# Reading a nanobody's interface with YfcL

The surface before us is mostly helix, with a short stretch of loop, and it mixes aromatic and aliphatic side chains with several acidic ones. It belongs to the YfcL protein from Alteromonadaceae, and our binder, a nanobody, covers it with the loops CDR1, CDR2 and CDR3.

Here is the target: MTEQQFIAYIEEIEQHFHQTVAEGSEQELFVSSYLNGHFDLMVSRALNLGIYSTEALDKAVRESLQQAFDNKELEPDDQQQVIRLWQRLNP

Here is the starting nanobody: QLQLVESGGGLVQAGGSMRLSCAASRNIQYVPVGWHRQAPGKQRELVAKILGRYPYYADSVKGRFTISRDNTKNTVYLQMNSLKVEDTAVYYCAALGFSSPTYYWGQGTQVTVSS

This is the structural model for those sequences.
Amino acid sequence: MTEQQFIAYIEEIEQHFHQTVAEGSEQELFVSSYLNGHFDLMVSRALNLGIYSTEALDKAVRESLQQAFDNKELEPDDQQQVIRLWQRLNP
Amino acid sequence: QLQLVESGGGLVQAGGSMRLSCAASRNIQYVPVGWHRQAPGKQRELVAKILGRYPYYADSVKGRFTISRDNTKNTVYLQMNSLKVEDTAVYYCAALGFSSPTYYWGQGTQVTVSS
Repeated sequence: MTEQQFIAYIEEIEQHFHQTVAEGSEQELFVSSYLNGHFDLMVSRALNLGIYSTEALDKAVRESLQQAFDNKELEPDDQQQVIRLWQRLNP
Repeated sequence: QLQLVESGGGLVQAGGSMRLSCAASRNIQYVPVGWHRQAPGKQRELVAKILGRYPYYADSVKGRFTISRDNTKNTVYLQMNSLKVEDTAVYYCAALGFSSPTYYWGQGTQVTVSS
């Protein structure tokens, strides 16, 4: 897809973070901020490399999250909430 | 453990500007960070918070205050413009934890706005 199409896709996902910072519970803020850190990093990498692919972004985000989960900082229930959130935002 | 240290407070005249800083002892790029304030005899109230690069502001400060973060410095800022006497308070930095949604608080910094 074009760079402009990729940015539009990213902006649609970002609407979730805009809403959550305003309206989210502490748990929602926690889960969303965790995901956002990985998402934002992978988007920056994709733009720097000129990789305008939603499939490549999804793979990169999932791999980044799995590496963090392997460090066992999050309880399994919280890990599931992060993954389910990503699935909802990136169908 | 996460430690937060606020700085930049002091005395300023109404209409003036001030920037507060919140230095974190470790990387905070994955956690929400906010500024709260407590005026004498009042409850602590949210001023602004930031999730990633997405800010939120209390109605009383919208258009006057700007929250931002610099993840390379593990620091969150509160730029306060057009200050009013009503902004006089102790300002606290707060961050959610890395493993649970529990807040870590700084010690606070006094902001006094004189007329």

Residues are numbered sequentially along each chain, without an antibody numbering scheme. All structures and binding outcomes here are computational estimates, and none has been measured. Each design makes one substitution in the binder and is compared with the working design, the best so far.

## 1. Glycine at position 51

How does a design with glycine in place of Leu51 bind, compared with the start? It is predicted to bind about as well, so we keep leucine. This CDR2 side chain lies against the target's Phe17, Val21, Leu29, Ser33 and Asn36, a patch glycine hardly reaches. Elsewhere, the binder's Tyr30 trades its hydrogen bond to target Ser33 for contact with Tyr34, its Tyr56 leaves target Val21, and its Tyr103 gains a hydrogen bond to target Glu26. The gains may offset the losses.

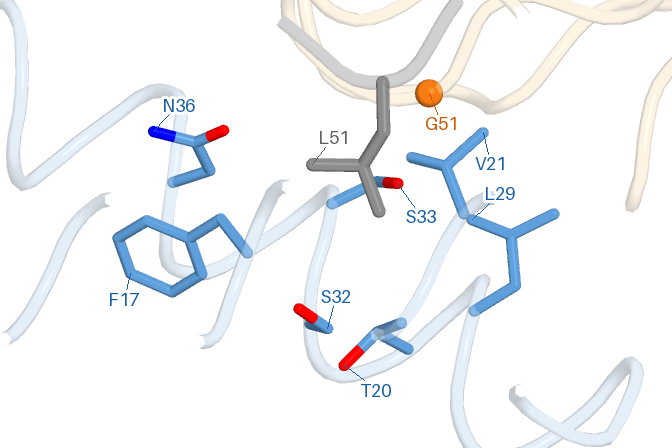
Glycine (new, orange) replaces Leu51 (old, gray), with target residues including Phe17, Val21, Leu29 and Ser33 in blue. Each close-up shows one of several predicted models, with close polar atoms joined by dashes; the discussion ignores those that don't recur across predictions.

## 2. Asparagine at position 99

Would asparagine in place of Ser99, in CDR3, make the binder better? Probably not; predicted binding looks unchanged, and serine stays. Serine hydrogen-bonds to the backbone of target Glu73, whereas asparagine simply rests against that residue. The binder's Tyr30 also switches hydrogen-bond partners, from target Ser33 to Asp40, and its Leu51 loses target Phe17 and Asn36. The exchange seems to come out even.

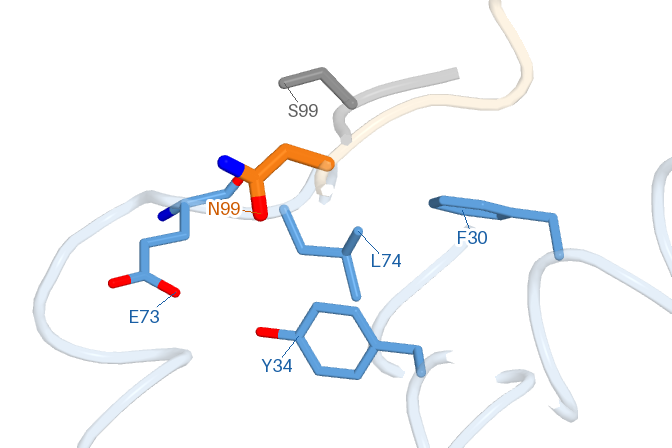
Asparagine replaces Ser99, shown with target Phe30, Tyr34, Glu73 and Leu74.

## 3. Phenylalanine at position 103

Is there any binding penalty from phenylalanine in place of Tyr103? Yes, a penalty is predicted. Both rings sit in CDR3 against target Glu26, so the contacts do not explain why removing the hydroxyl matters.

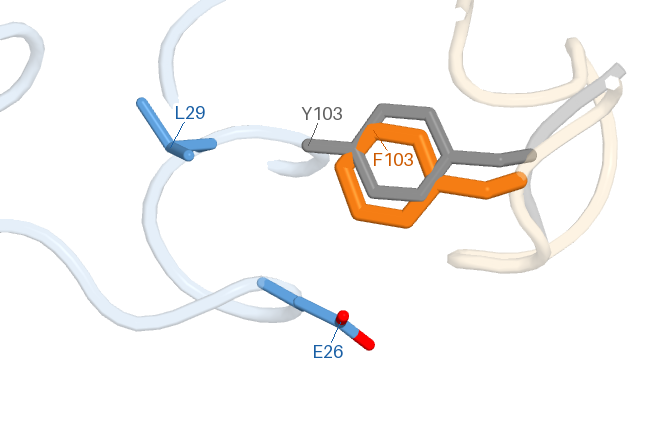
Phenylalanine replaces Tyr103, shown with target Glu26 and Leu29.

## 4. Glutamate at position 54

How does binding compare with glutamate in place of Tyr54, in CDR2? It is predicted to be far weaker. Tyrosine lies against the target's Glu14, Phe17, His18 and Val21, and hydrogen-bonds to Glu14. The variant cannot be placed reliably on the target. A likely reason is that it gives up a broad ring and brings negative charge toward an acidic neighbour.

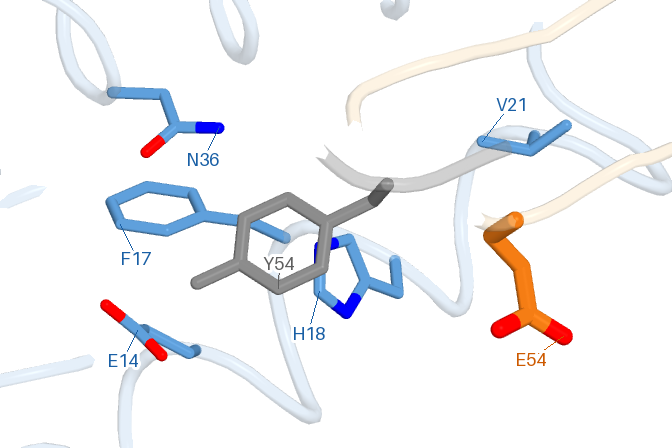
Glutamate replaces Tyr54, shown with target Glu14, Phe17, His18 and Val21.

## 5. Phenylalanine at position 54

Would phenylalanine in place of Tyr54 improve the binder? Probably, yes: the predicted gain is large, and this becomes the working design. The ring stays against the target's Glu14, Phe17 and His18, while the hydrogen bond to Glu14 and the contact with Val21 disappear. How can losing a hydrogen bond help? A hydroxyl must shed water to enter an interface, and perhaps this bond does not repay that cost. Taken with the glutamate result, this suggests a site suited to a nonpolar ring.

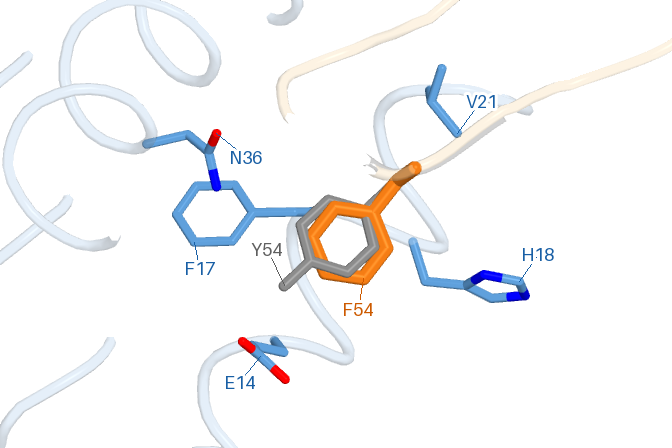
Phenylalanine replaces Tyr54, shown with target Glu14, Phe17, His18 and Val21.

## 6. Glutamate at position 51

Does glutamate in place of Leu51 cost anything? Yes, the computed penalty is large. In the working design, leucine nestles among the target's Phe17, Thr20, Val21, Leu29, Ser32, Ser33 and Asn36; with glutamate, no dependable complex emerges. Since the starting design tolerates glycine here, the trouble probably lies more in burying a charge than in losing leucine.

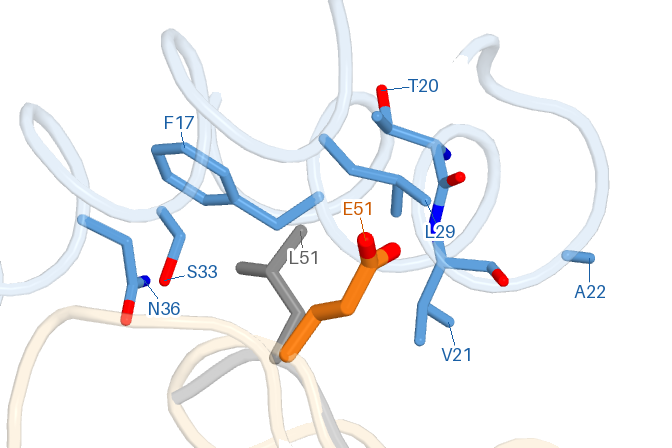
Glutamate replaces Leu51, with the variant overlaid on the earlier design's pose beside target Phe17, Val21, Leu29 and Ser33.

## 7. Asparagine at position 31

How does the nanobody bind with asparagine in place of Val31, in CDR1? More weakly than the working design, by prediction. Valine only grazes target Ser33, and asparagine makes no lasting contact, so the interface explains little. Valine may instead help shape its own loop.

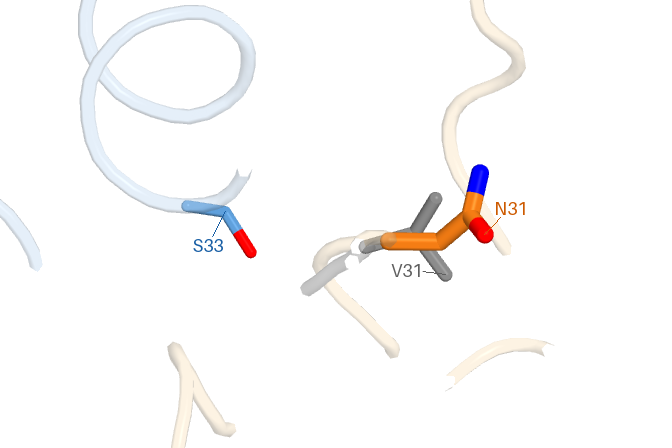
Asparagine replaces Val31, shown with target Ser33.

## 8. Asparagine at position 30

Would asparagine in place of Tyr30 help? Probably not; modelled binding looks worse. This CDR1 tyrosine uses its backbone to hydrogen-bond with target Ser33 and the backbone of Tyr34, and it lies over target Gly37 and His38. Asparagine keeps only the Ser33 bond, and the binder's Leu51 loses target Ser32. A glycine leaves a hollow on a helix, which a ring plausibly covers better than a short amide.

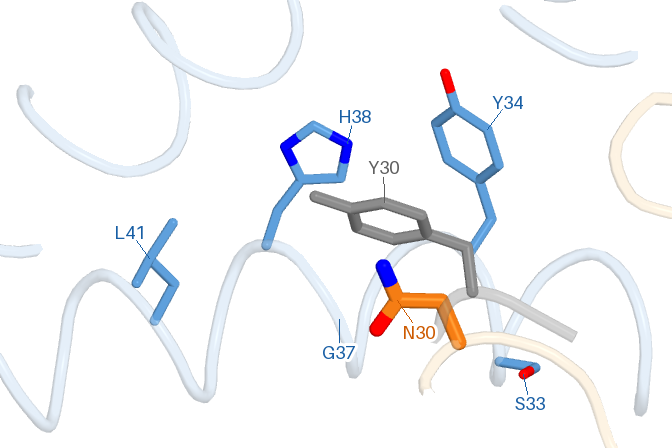
Asparagine replaces Tyr30, shown with target Ser33, Tyr34, Gly37 and His38.

## 9. Isoleucine at position 56

Any penalty from isoleucine in place of Tyr56, in CDR2? Yes, a heavy one is predicted. Tyrosine covers the target's Val21 and Ala22, while the variant finds no convincing position on the target. Hydrophobicity alone seems insufficient: a shorter, branched side chain may lack the ring's reach and flat face.

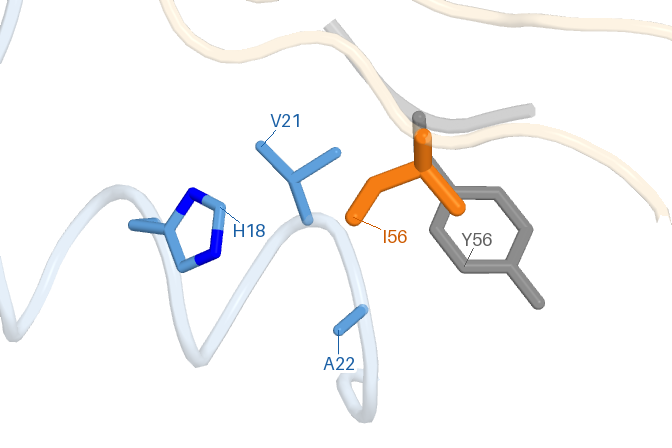
Isoleucine replaces Tyr56, shown with target His18, Val21 and Ala22.

## 10. Lysine at position 30

How does lysine in place of Tyr30 compare with the working design? It is expected to bind far more weakly. Lysine keeps the backbone hydrogen bond to target Ser33 and makes another to His38, but loses the Tyr34 bond and the packing over Gly37 and His38. As with asparagine, a polar side chain appears to be a poor exchange for the ring.

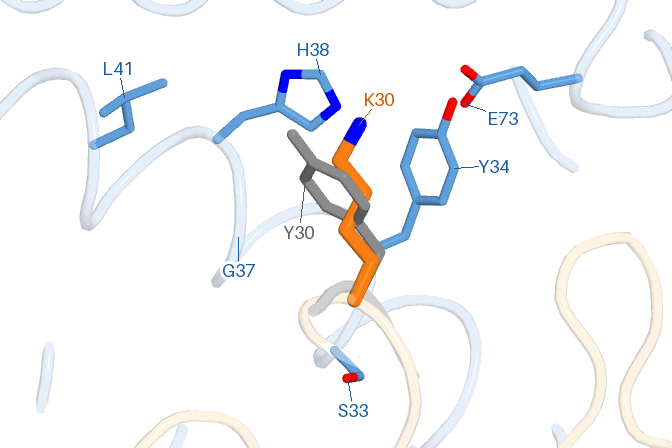
Lysine replaces Tyr30, shown with target Ser33, Tyr34, Gly37 and His38.

## 11. Aspartate at position 99

Would aspartate in place of Ser99 make a better binder? Probably not; the prediction is far worse. The hydrogen bond to the backbone of target Glu73 goes, and aspartate merely brushes the target's Phe30, Glu73 and Leu74. The nanobody shifts, its Tyr30 losing the bond to target Ser33 and its Leu51 leaving target Phe17 and Ser32. Similarly sized asparagine is tolerated in the starting design, which points to charge repulsion from Glu73.

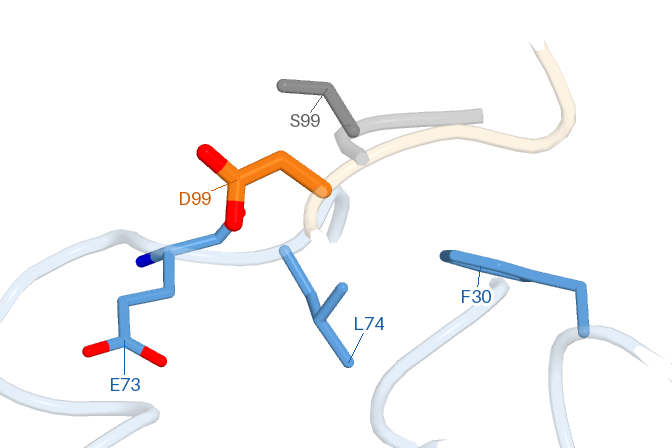
Aspartate replaces Ser99, shown with target Phe30, Glu73 and Leu74.

## 12. Isoleucine at position 53

Is there a price for isoleucine in place of Arg53, in CDR2? Yes, a steep one in predicted binding. Arginine forms a salt bridge with target Glu14, which isoleucine cannot do, and the variant has no trustworthy bound arrangement. That charge pair probably helps anchor the loop.

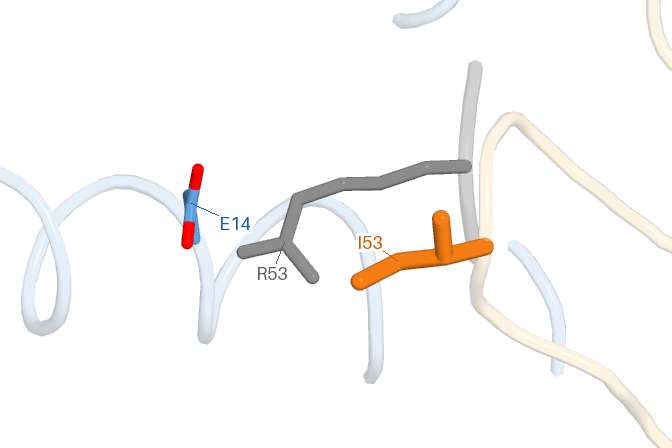
Isoleucine replaces Arg53, shown with target Glu14.

## 13. Tyrosine at position 98

What happens to binding with tyrosine in place of Phe98, in CDR3? It is computed to weaken. Phenylalanine only skims the target's Phe30 and Leu74, whereas tyrosine meets target Tyr34 and hydrogen-bonds to Glu73. Meanwhile the binder's Leu51 loses target Ser32. These contacts do not clearly explain the result, a reminder that added interactions need not improve a design.

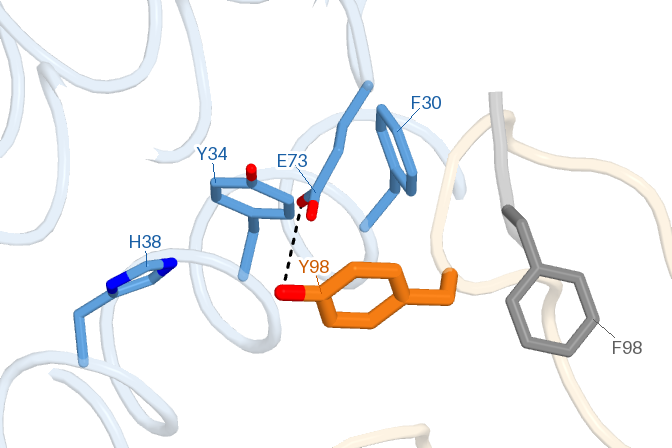
Tyrosine replaces Phe98, shown with target Phe30, Tyr34, His38 and Glu73.

## 14. Phenylalanine at position 103, with Phe54

Would phenylalanine in place of Tyr103 help now that the binder carries Phe54? Probably not; predicted binding is again worse. Either ring still rests on target Glu26, leaving the cause unclear, but the preference for tyrosine holds in both backgrounds.

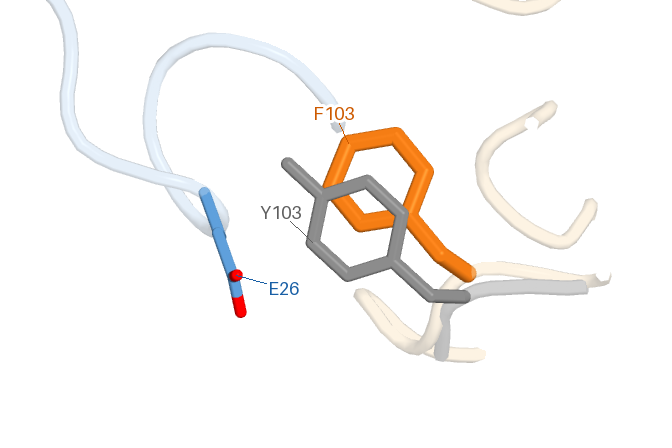
Phenylalanine replaces Tyr103, shown with target Glu26.

## 15. Tryptophan at position 98

Any binding penalty from tryptophan in place of Phe98? Yes, a large one is predicted. Like phenylalanine, tryptophan makes only glancing contact with the target's Phe30 and Leu74, and it adds equally faint contact with Tyr34 and Glu73. The contacts reveal little, but with tyrosine also faring worse, we may suspect that the loop accommodates extra bulk poorly.

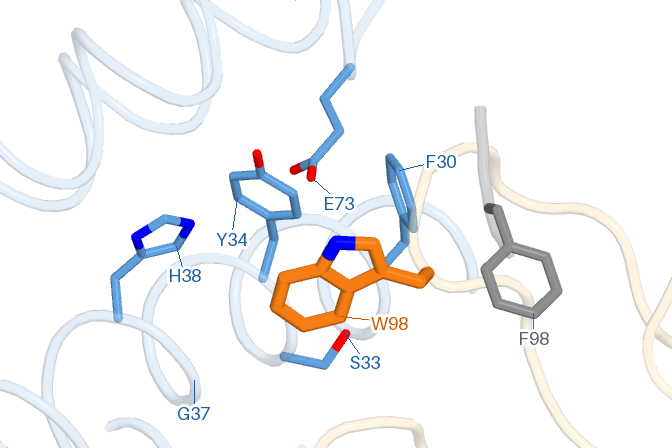
Tryptophan replaces Phe98, shown with target Phe30, Tyr34, His38 and Glu73.

## 16. Arginine at position 29

How does the nanobody bind with arginine in place of Gln29, in CDR1? It is predicted to bind more tightly, and this becomes the working design. Glutamine scarcely reaches the target's Gly37 and Leu41. Arginine lies against both and forms a salt bridge with target Asp40. Its long stem and charged tip probably both contribute, though this design cannot separate them.

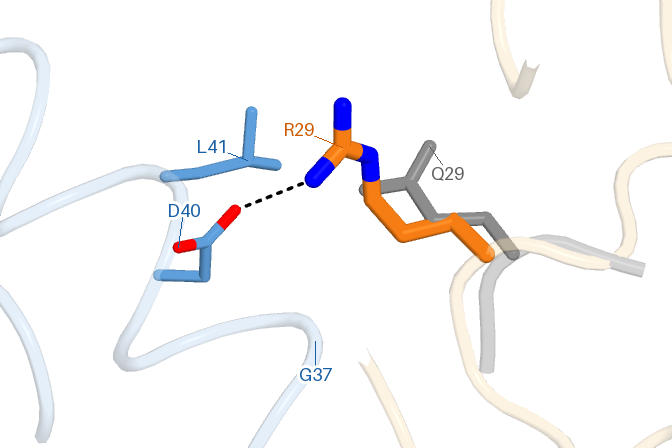
Arginine replaces Gln29, shown with target Gly37, Asp40 and Leu41.

## 17. Tyrosine at position 96

Would tyrosine in place of Leu96, in CDR3, improve the binder? Probably not; computed binding looks worse, so leucine stays. Tyrosine keeps leucine's contact with target Glu26 and adds Phe30, while the binder's Tyr103 gains a hydrogen bond to that glutamate. However, the binder's Arg26 loses its salt bridge with target Glu73, which may outweigh those gains.

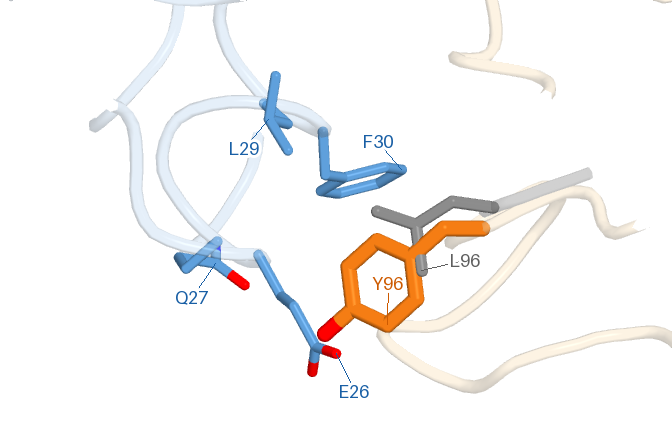
Tyrosine replaces Leu96, shown with target Glu26, Gln27, Leu29 and Phe30.

## What does this target want?

The best design of the series carries arginine in place of Gln29 and phenylalanine in place of Tyr54, and is predicted to bind far better than the start, with a confidently modelled interface.

Here is its sequence: QLQLVESGGGLVQAGGSMRLSCAASRNIRYVPVGWHRQAPGKQRELVAKILGRFPYYADSVKGRFTISRDNTKNTVYLQMNSLKVEDTAVYYCAALGFSSPTYYWGQGTQVTVSS

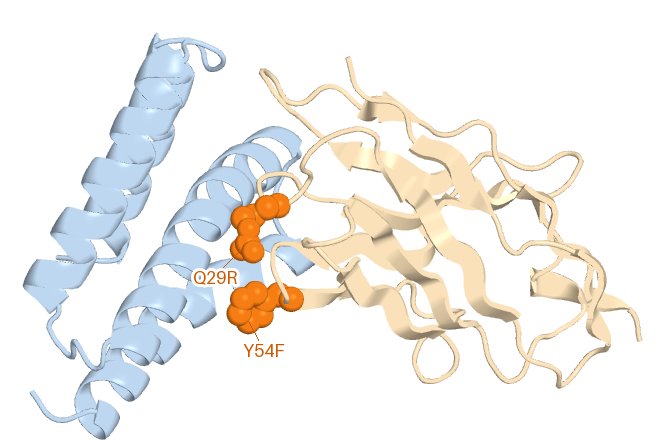
The whole complex shows the target in pale blue and the binder in pale orange, with the binder's Arg29 and Phe54 side chains as orange spheres.

The predictions favor aromatic rings against the target's helices: phenylalanine at binder position 54 beside target Phe17 and His18, tyrosine at 56 over target Val21 and Ala22, tyrosine at 30 over target Gly37 and His38, and tyrosine at 103 against target Glu26. Each hydroxyl needs judging in its own setting, since removing it is predicted to help at 54 and hurt at 103.

They also favor arginines facing acids, with binder Arg29 paired to target Asp40 and binder Arg53 to target Glu14. The binder's Arg26 pairs with target Glu73 too, though no substitution tests it directly.

Finally, the predictions argue against acidic side chains at binder positions 51, 54 and 99, larger ones at 96 and 98, asparagine at 31, and giving up the rings at 30 and 56. They favor a binder that covers the nonpolar patches with well-fitted, uncharged side chains and meets the nearby acids with positive charge.